The starting design was a 93-residue helical minibinder against a cell division inhibitor from Gilvimarinus.

Target: MINPQPLQSPSVQPQTTQPSGLTELVLTQHSAGSWLMVMPMIAHLSRQGGDRWLTWLTQEPVPAKILQEFGVDTSRLRLVHCKSEEEQLWVCWDALALGNSHTVIANPGSLTKQALAQLEKASQIGQSQGLLIRER

Starting design: DELEELLEDSTVQELEYQYAAVRHAKREGYSAEKLLEILRNLGQAQVADVETFREDRAFFRKYKKASPEERKEVKREFREKILEEAREFIAEQ

Modelled complex:
Amino acid sequence: MINPQPLQSPSVQPQTTQPSGLTELVLTQHSAGSWLMVMPMIAHLSRQGGDRWLTWLTQEPVPAKILQEFGVDTSRLRLVHCKSEEEQLWVCWDALALGNSHTVIANPGSLTKQALAQLEKASQIGQSQGLLIRER
Amino acid sequence: DELEELLEDSTVQELEYQYAAVRHAKREGYSAEKLLEILRNLGQAQVADVETFREDRAFFRKYKKASPEERKEVKREFREKILEEAREFIAEQ
């Protein structure tokens, strides 16, 4: 017979309880095609997450018309402009761990196994998902 | 004035947005009227540089650690910071 839950126990989670983890998406080049592949996913993600941000780390500005054209819910989107891949890596770690984003999207270049492990740890700390986009 | 009304009763996300909007206006050299237009309509994507992100992070960490009783004061302090920076920006116009 199951005892009524103590609040703090890591009791039965309703299901996959916490959305965390890293997903890597490798895009073959052809820069116009890259946008077409990514934008529907970003639009979908922008509509998720309730009271947390979709955070997108970029080195280049994202035109507002592109966001509008693909139906991104811009009221839930944070764009953080980074100056380098190295800066994206640090900001990505912080954003994943902080907990005010449900998903963090970054293009930090090639990462070592150690860097990926650190980002996975940050994802677990913040209970957030990382989407790492790489261009080949 | 209108600035105080626009920031009144803001949620955490709205404060984060409002701070980023003020910082972005300063970086881009927007007019005071354009900043006010952005603050009236929080529908555009929030745009931040890394420095702005770090300040938002500091605020959110403080808010998350605060007890329910303290959270109003944490938000009020950040709101005052945003107001001060917005007024400074407008005065320089």

The binder's loop around Q46 and A48 ran along a target strand, making backbone hydrogen bonds with target L77, L79 and H81. Its second helix set Q13, E16 and Y17 against target W53, while its fourth, carrying F53, R57 and F60, covered the target surface from V91 to N100. Residues below are the binder's unless marked as the target's. All structures and outcomes were computed, not measured experimentally. Each mutant was built on and compared with the template, the best design so far.

## Mutant 1: Y17F

Y17, in the second helix, rested against target W53. Removing its hydroxyl was predicted to be very harmful. F17 still touched target W53, but the binder loop lost backbone hydrogen bonds to target S75 and L77, so the hydroxyl may have helped seat this region.

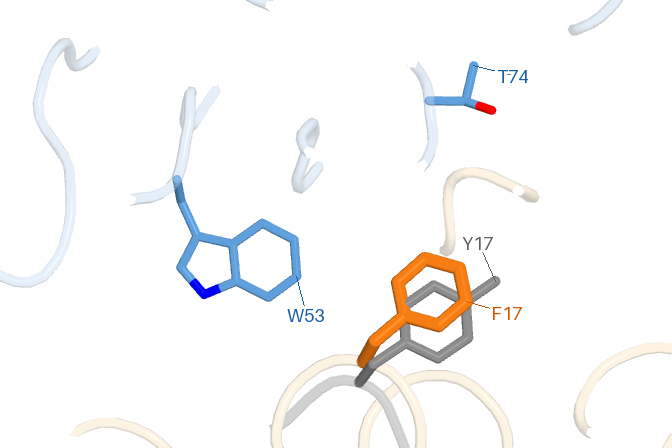
Y17F beside target W53 and T74, with the old side chain gray, the new one orange and target residues blue. In every panel, a dashed line is a polar contact in that particular model; the description keeps to bonds found in a majority of the models.

## Mutant 2: F60G

In the fourth helix, F60 lay across target L98, G99 and N100. The glycine mutant ranked far worse. It could not be placed reliably on the target, probably because glycine removed the ring's packing surface and may have loosened the helix.

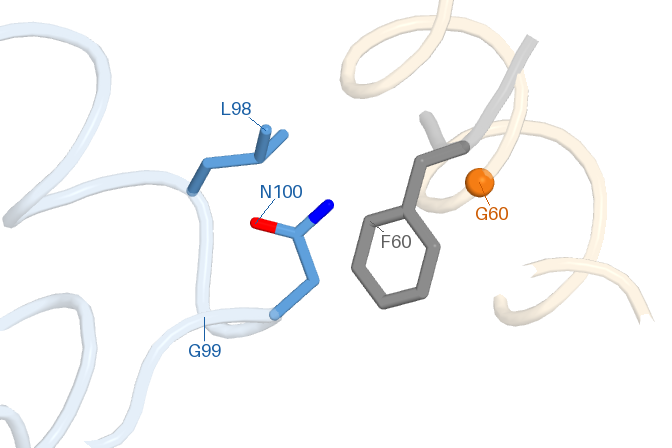
F60G overlaid on the template's pose, with target L98, G99 and N100.

## Mutant 3: E16K, A45K, F60Q

E16 had hydrogen-bonded to target W53 and N100, A45 touched target T74 and L77, and F60 covered target L98 to N100. By the model, this mutant was far less likely to bind. No dependable binding arrangement emerged. Losing the F60 ring was a plausible cause, though either lysine could have contributed.

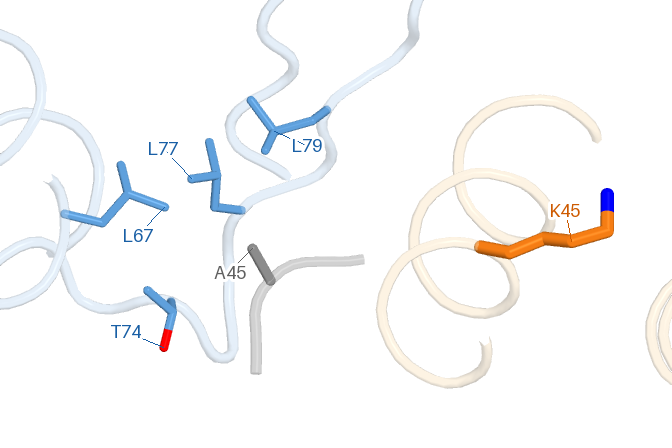
A45K overlaid on the template's pose, with target L67, T74, L77 and L79.

## Mutant 4: A45V, F53V, R61Y

A45 sat against target T74 and L77, F53 among target V80, V91, D94 and A95, and R61 on target L98. Predicted affinity fell sharply. V45 reached target L67, T74 and L79, and Y61 stayed on target L98, but V53 kept only target V80. Valine probably underfilled the phenylalanine's site, although that change was not isolated.

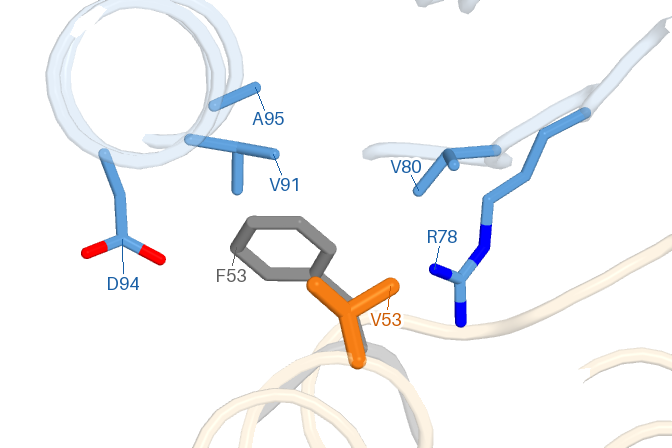
F53V among target R78, V80, V91, D94 and A95.

## Mutant 5: Q13L, A48W, R57D

Q13 had touched target D51 and W53, hydrogen-bonding to the former's backbone. A48 made only backbone bonds, and R57 formed a salt bridge with target D94 while touching target L98. The mutant was predicted to bind better and became the template.

W48 kept the backbone bonds and spread its ring over target W53, R78, L79 and V80. L13 contacted target D51, R52, W53 and R76. D57 still touched target L98 but brought a like charge near target D94. The added nonpolar packing apparently outweighed that repulsion and the loop's loss of backbone bonds to target S75 and L77.

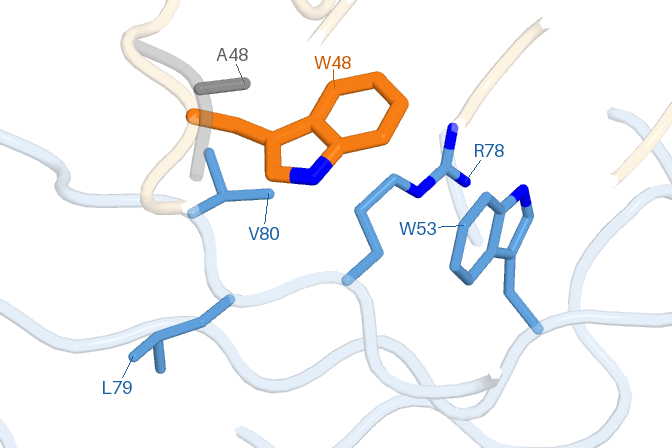
A48W with target W53, R78, L79 and V80.

## Mutant 6: W48A

This change took away the ring lying on target W53, R78, L79 and V80. The result ranked far worse. A48 preserved the backbone bonds, but the binder shifted and its second helix lost contacts with target W53, S75 and R76. The tryptophan therefore seemed to anchor this template.

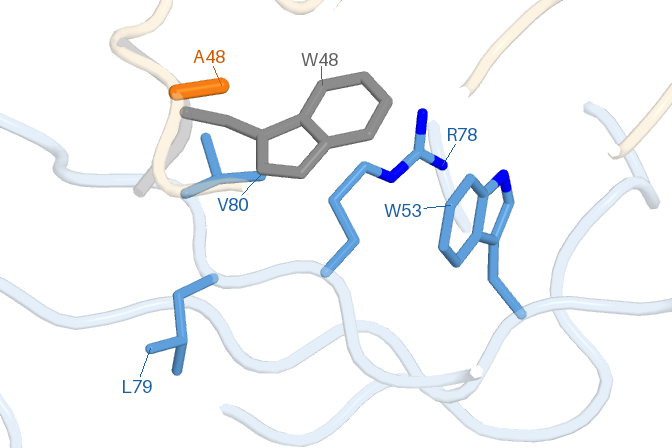
W48A with target W53, R78, L79 and V80.

## Mutant 7: Q44L, D56S, F60Y

Q44 grazed target T74, D56 formed a salt bridge with target R78, and F60 covered target L98 to N100. Together the changes were predicted to be harmless, with no gain, and the template stayed. L44 remained peripheral, S56 lost the bridge, and Y60 held target L98 and N100. The retained aromatic ring and a new hydrogen bond from D57 to target N100 may have kept the balance.

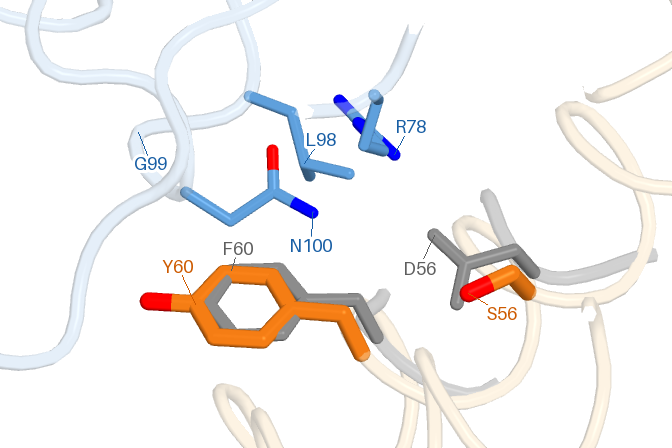
F60Y and D56S with target R78, L98, G99 and N100.

## Mutant 8: L42I

Loop residue L42 only brushed target S75. Predicted affinity was about level with isoleucine, which was not kept. I42 made the same marginal contact, as might be expected of a similar side chain at the interface's edge.

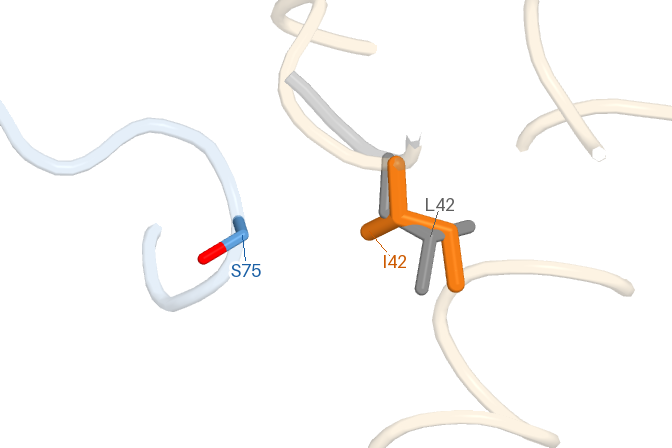
L42I near target S75.

## Mutant 9: R54P

R54, in the fourth helix, leaned on target W90. With proline there, the design was predicted to bind far worse. The model found no trustworthy placement for it. Proline lacks the backbone NH used in helical hydrogen bonding, and likely distorted the helix beside F53.

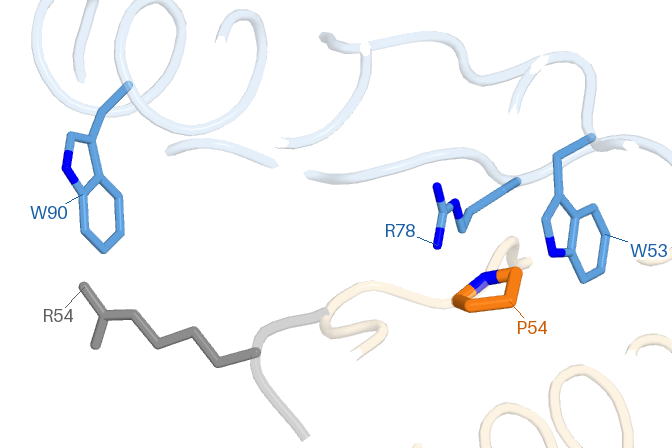
R54P overlaid on the template's pose, with target W53, R78 and W90.

## Mutant 10: Y17R

In this template, Y17 touched target W53 and S75. Arginine ranked worse. R17 kept both contacts and added a hydrogen bond to the target S75 backbone, but L13 lost target D51 and R76, and E16 lost its bond to target N100. As phenylalanine had also ranked worse, tyrosine's ring and polar tip may both have mattered.

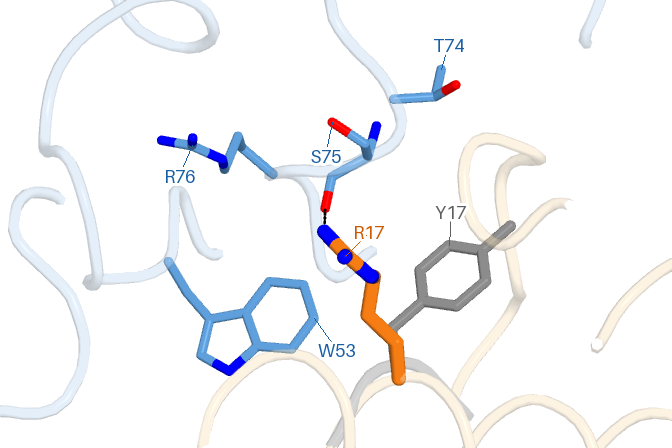
Y17R with target W53, T74, S75 and R76.

## Mutant 11: Q46Y, R54E, F60L

Q46 now only skimmed target L79, R54 met target W90, and F60 spanned target L98 to N100. The combination was predicted to be strongly harmful. Y46 and E54 made much the same contacts as before, whereas L60 kept only target N100, and L13 came away from target D51, R52 and R76. Leucine may have been too small to replace the ring, but the other changes could not be excluded.

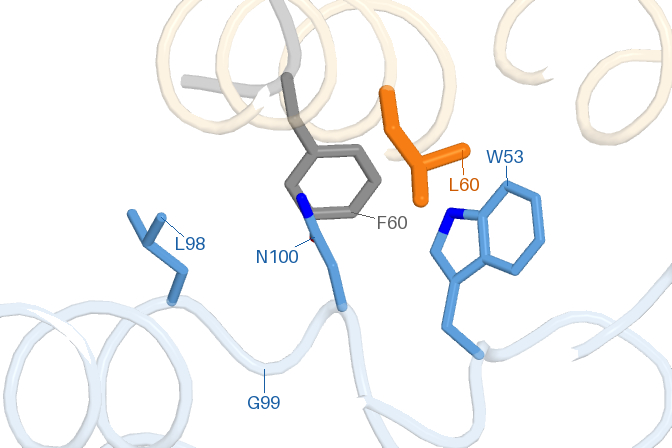
F60L with target W53, L98, G99 and N100.

## Mutant 12: L42Q

Glutamine replaced the loop leucine that brushed target S75. Predicted affinity rose, and this mutant became the template. Q42 still hardly reached the target, while L13 lost target R76 and W48 lost target L79, so the contacts did not explain the gain. A polar side chain may simply have suited this edge position better than leucine or isoleucine.

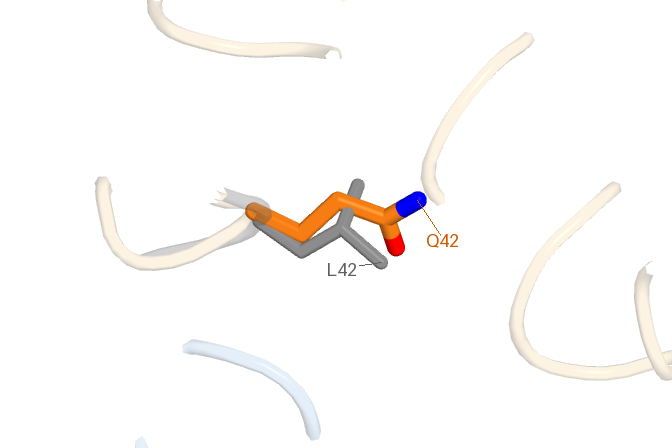
L42Q, with no target residue near enough to be drawn.

## Mutant 13: V12A, W48A, D57K

V12 had no stable target contact, and W48 lay on target W53, R78 and V80. D57 touched target L98 and, in this template, formed a salt bridge with target R78. The mutant ranked about the same and was not carried forward.

A48 lost the ring's packing, but K57 formed a salt bridge with target D94, and E16 formed one with target R78. Since W48A alone had been so costly in the previous template, these charge pairs plausibly compensated.

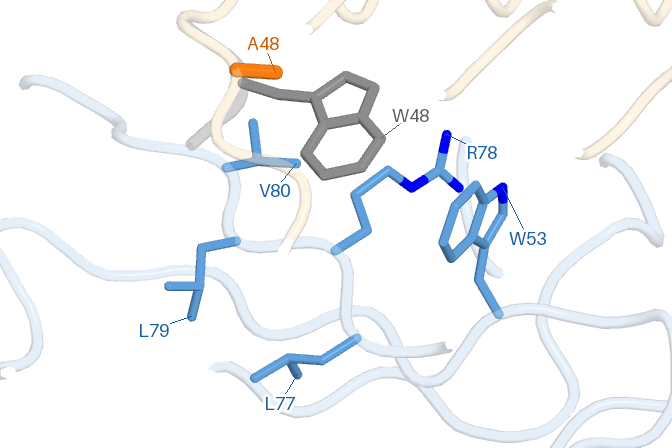
W48A with target W53, L77, R78, L79 and V80.

## Mutant 14: V12A, W48A, E55D

Neither V12 nor E55 consistently touched the target, while W48 covered target W53, R78 and V80. Predicted affinity fell steeply. A12 and D55 stayed out of contact, and A48 kept only its backbone bonds. E16 again paired with target R78, but D56 lost its own bridge there. The comparison with mutant 13 pointed to K57 as the compensating residue, unless D55 did harm of its own.

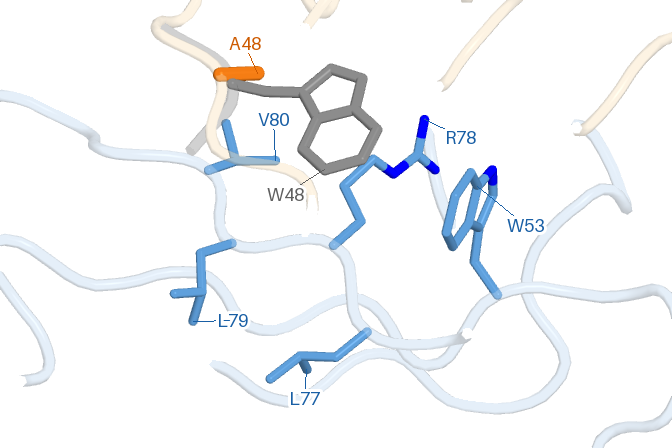
W48A beside target W53 and strand residues L77 to V80.

## Mutant 15: L7M, Q44E, W48A

L7, in the first helix, had no lasting target contact, Q44 grazed target T74, and W48 rested on target W53, R78 and V80. The model made this mutant much less likely to bind. M7 and E44 added no contacts. Q46 regained backbone bonds to target L77 and L79, but these apparently could not make up for the missing ring and the lost bridge from D56 to target R78.

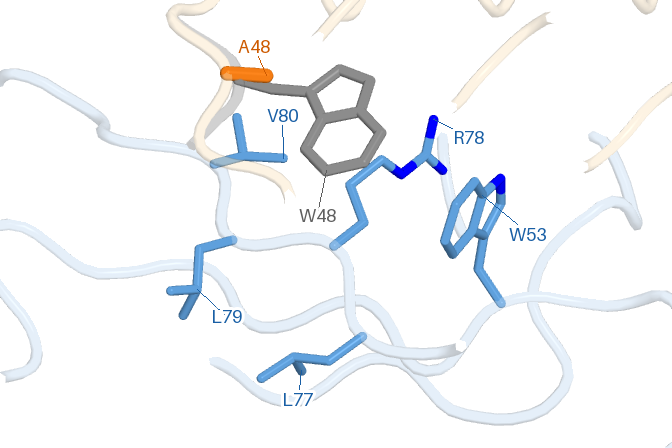
W48A facing target W53, L77, R78, L79 and V80.

## Mutant 16: Q44E

Q44, at the fringe of target T74, was changed alone. Glutamate was predicted to be harmless but no improvement, so the template stood. E44 remained just as peripheral, which suggested that this change had not driven the loss in mutant 15 and left W48A the likeliest cause.

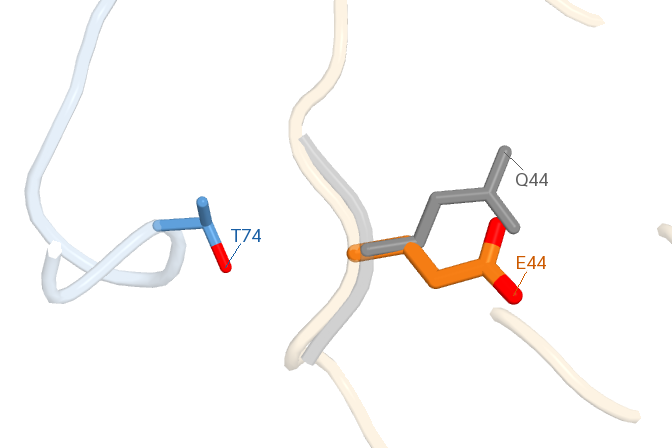
Q44E near target T74.

## Mutant 17: R61E

R61 rested on target L98 from the fourth helix. With its charge reversed, the design was predicted to bind worse. E61 still touched target L98, but D57 lost its bridge to target R78, and Y17 lost target S75. Repulsion between E61 and D57, one helical turn apart, may have disturbed the charge pairing.

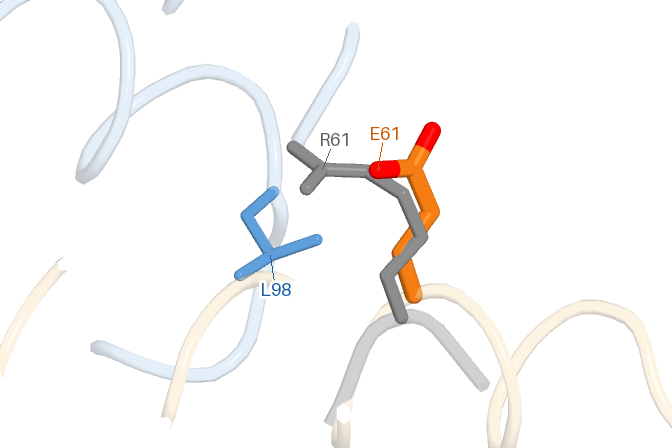
R61E beside target L98.

## The final design

Mutant 12 was the best overall, carrying Q13L, L42Q, A48W and R57D. It ranked far better than the starting design, and its interface was predicted with confidence.

Final design: DELEELLEDSTVLELEYQYAAVRHAKREGYSAEKLLEILRNQGQAQVWDVETFREDDAFFRKYKKASPEERKEVKREFREKILEEAREFIAEQ

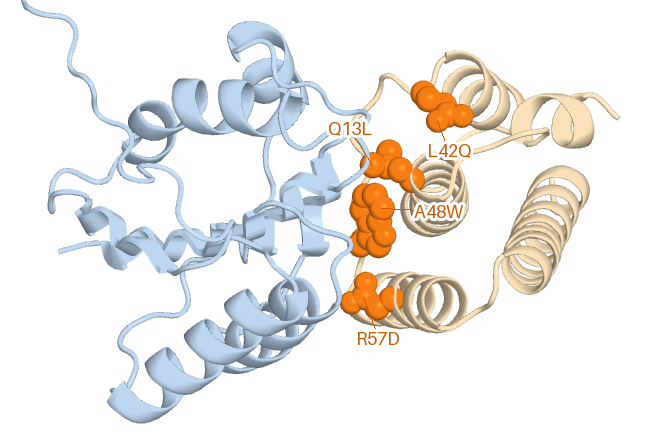
The final complex, with the target pale blue, the binder pale orange and side chains that differ from the start as orange spheres.

The predictions favored a binder whose backbone paired with target L79 and H81, with large aromatic side chains around that pairing. These were tryptophan at 48 over target W53, R78 and V80, phenylalanine at 53 against target V80, V91 and A95, and phenylalanine or perhaps tyrosine at 60 on the target's L98 to N100 stretch. Around target W53 they favored L13, E16 and Y17, although positions 13, 16 and 53 were only changed in combinations.

Among polar positions, they favored glutamine at 42 and arginine over glutamate at 61. Position 57 could pair with target R78 as an acid or with target D94 as a base, and position 44 was tolerant. They disfavored proline at 54, glycine at 60, phenylalanine or arginine at 17, and shrinking the aromatic anchors. Loss of W48 was tolerated only in a mutant that also had lysine at 57.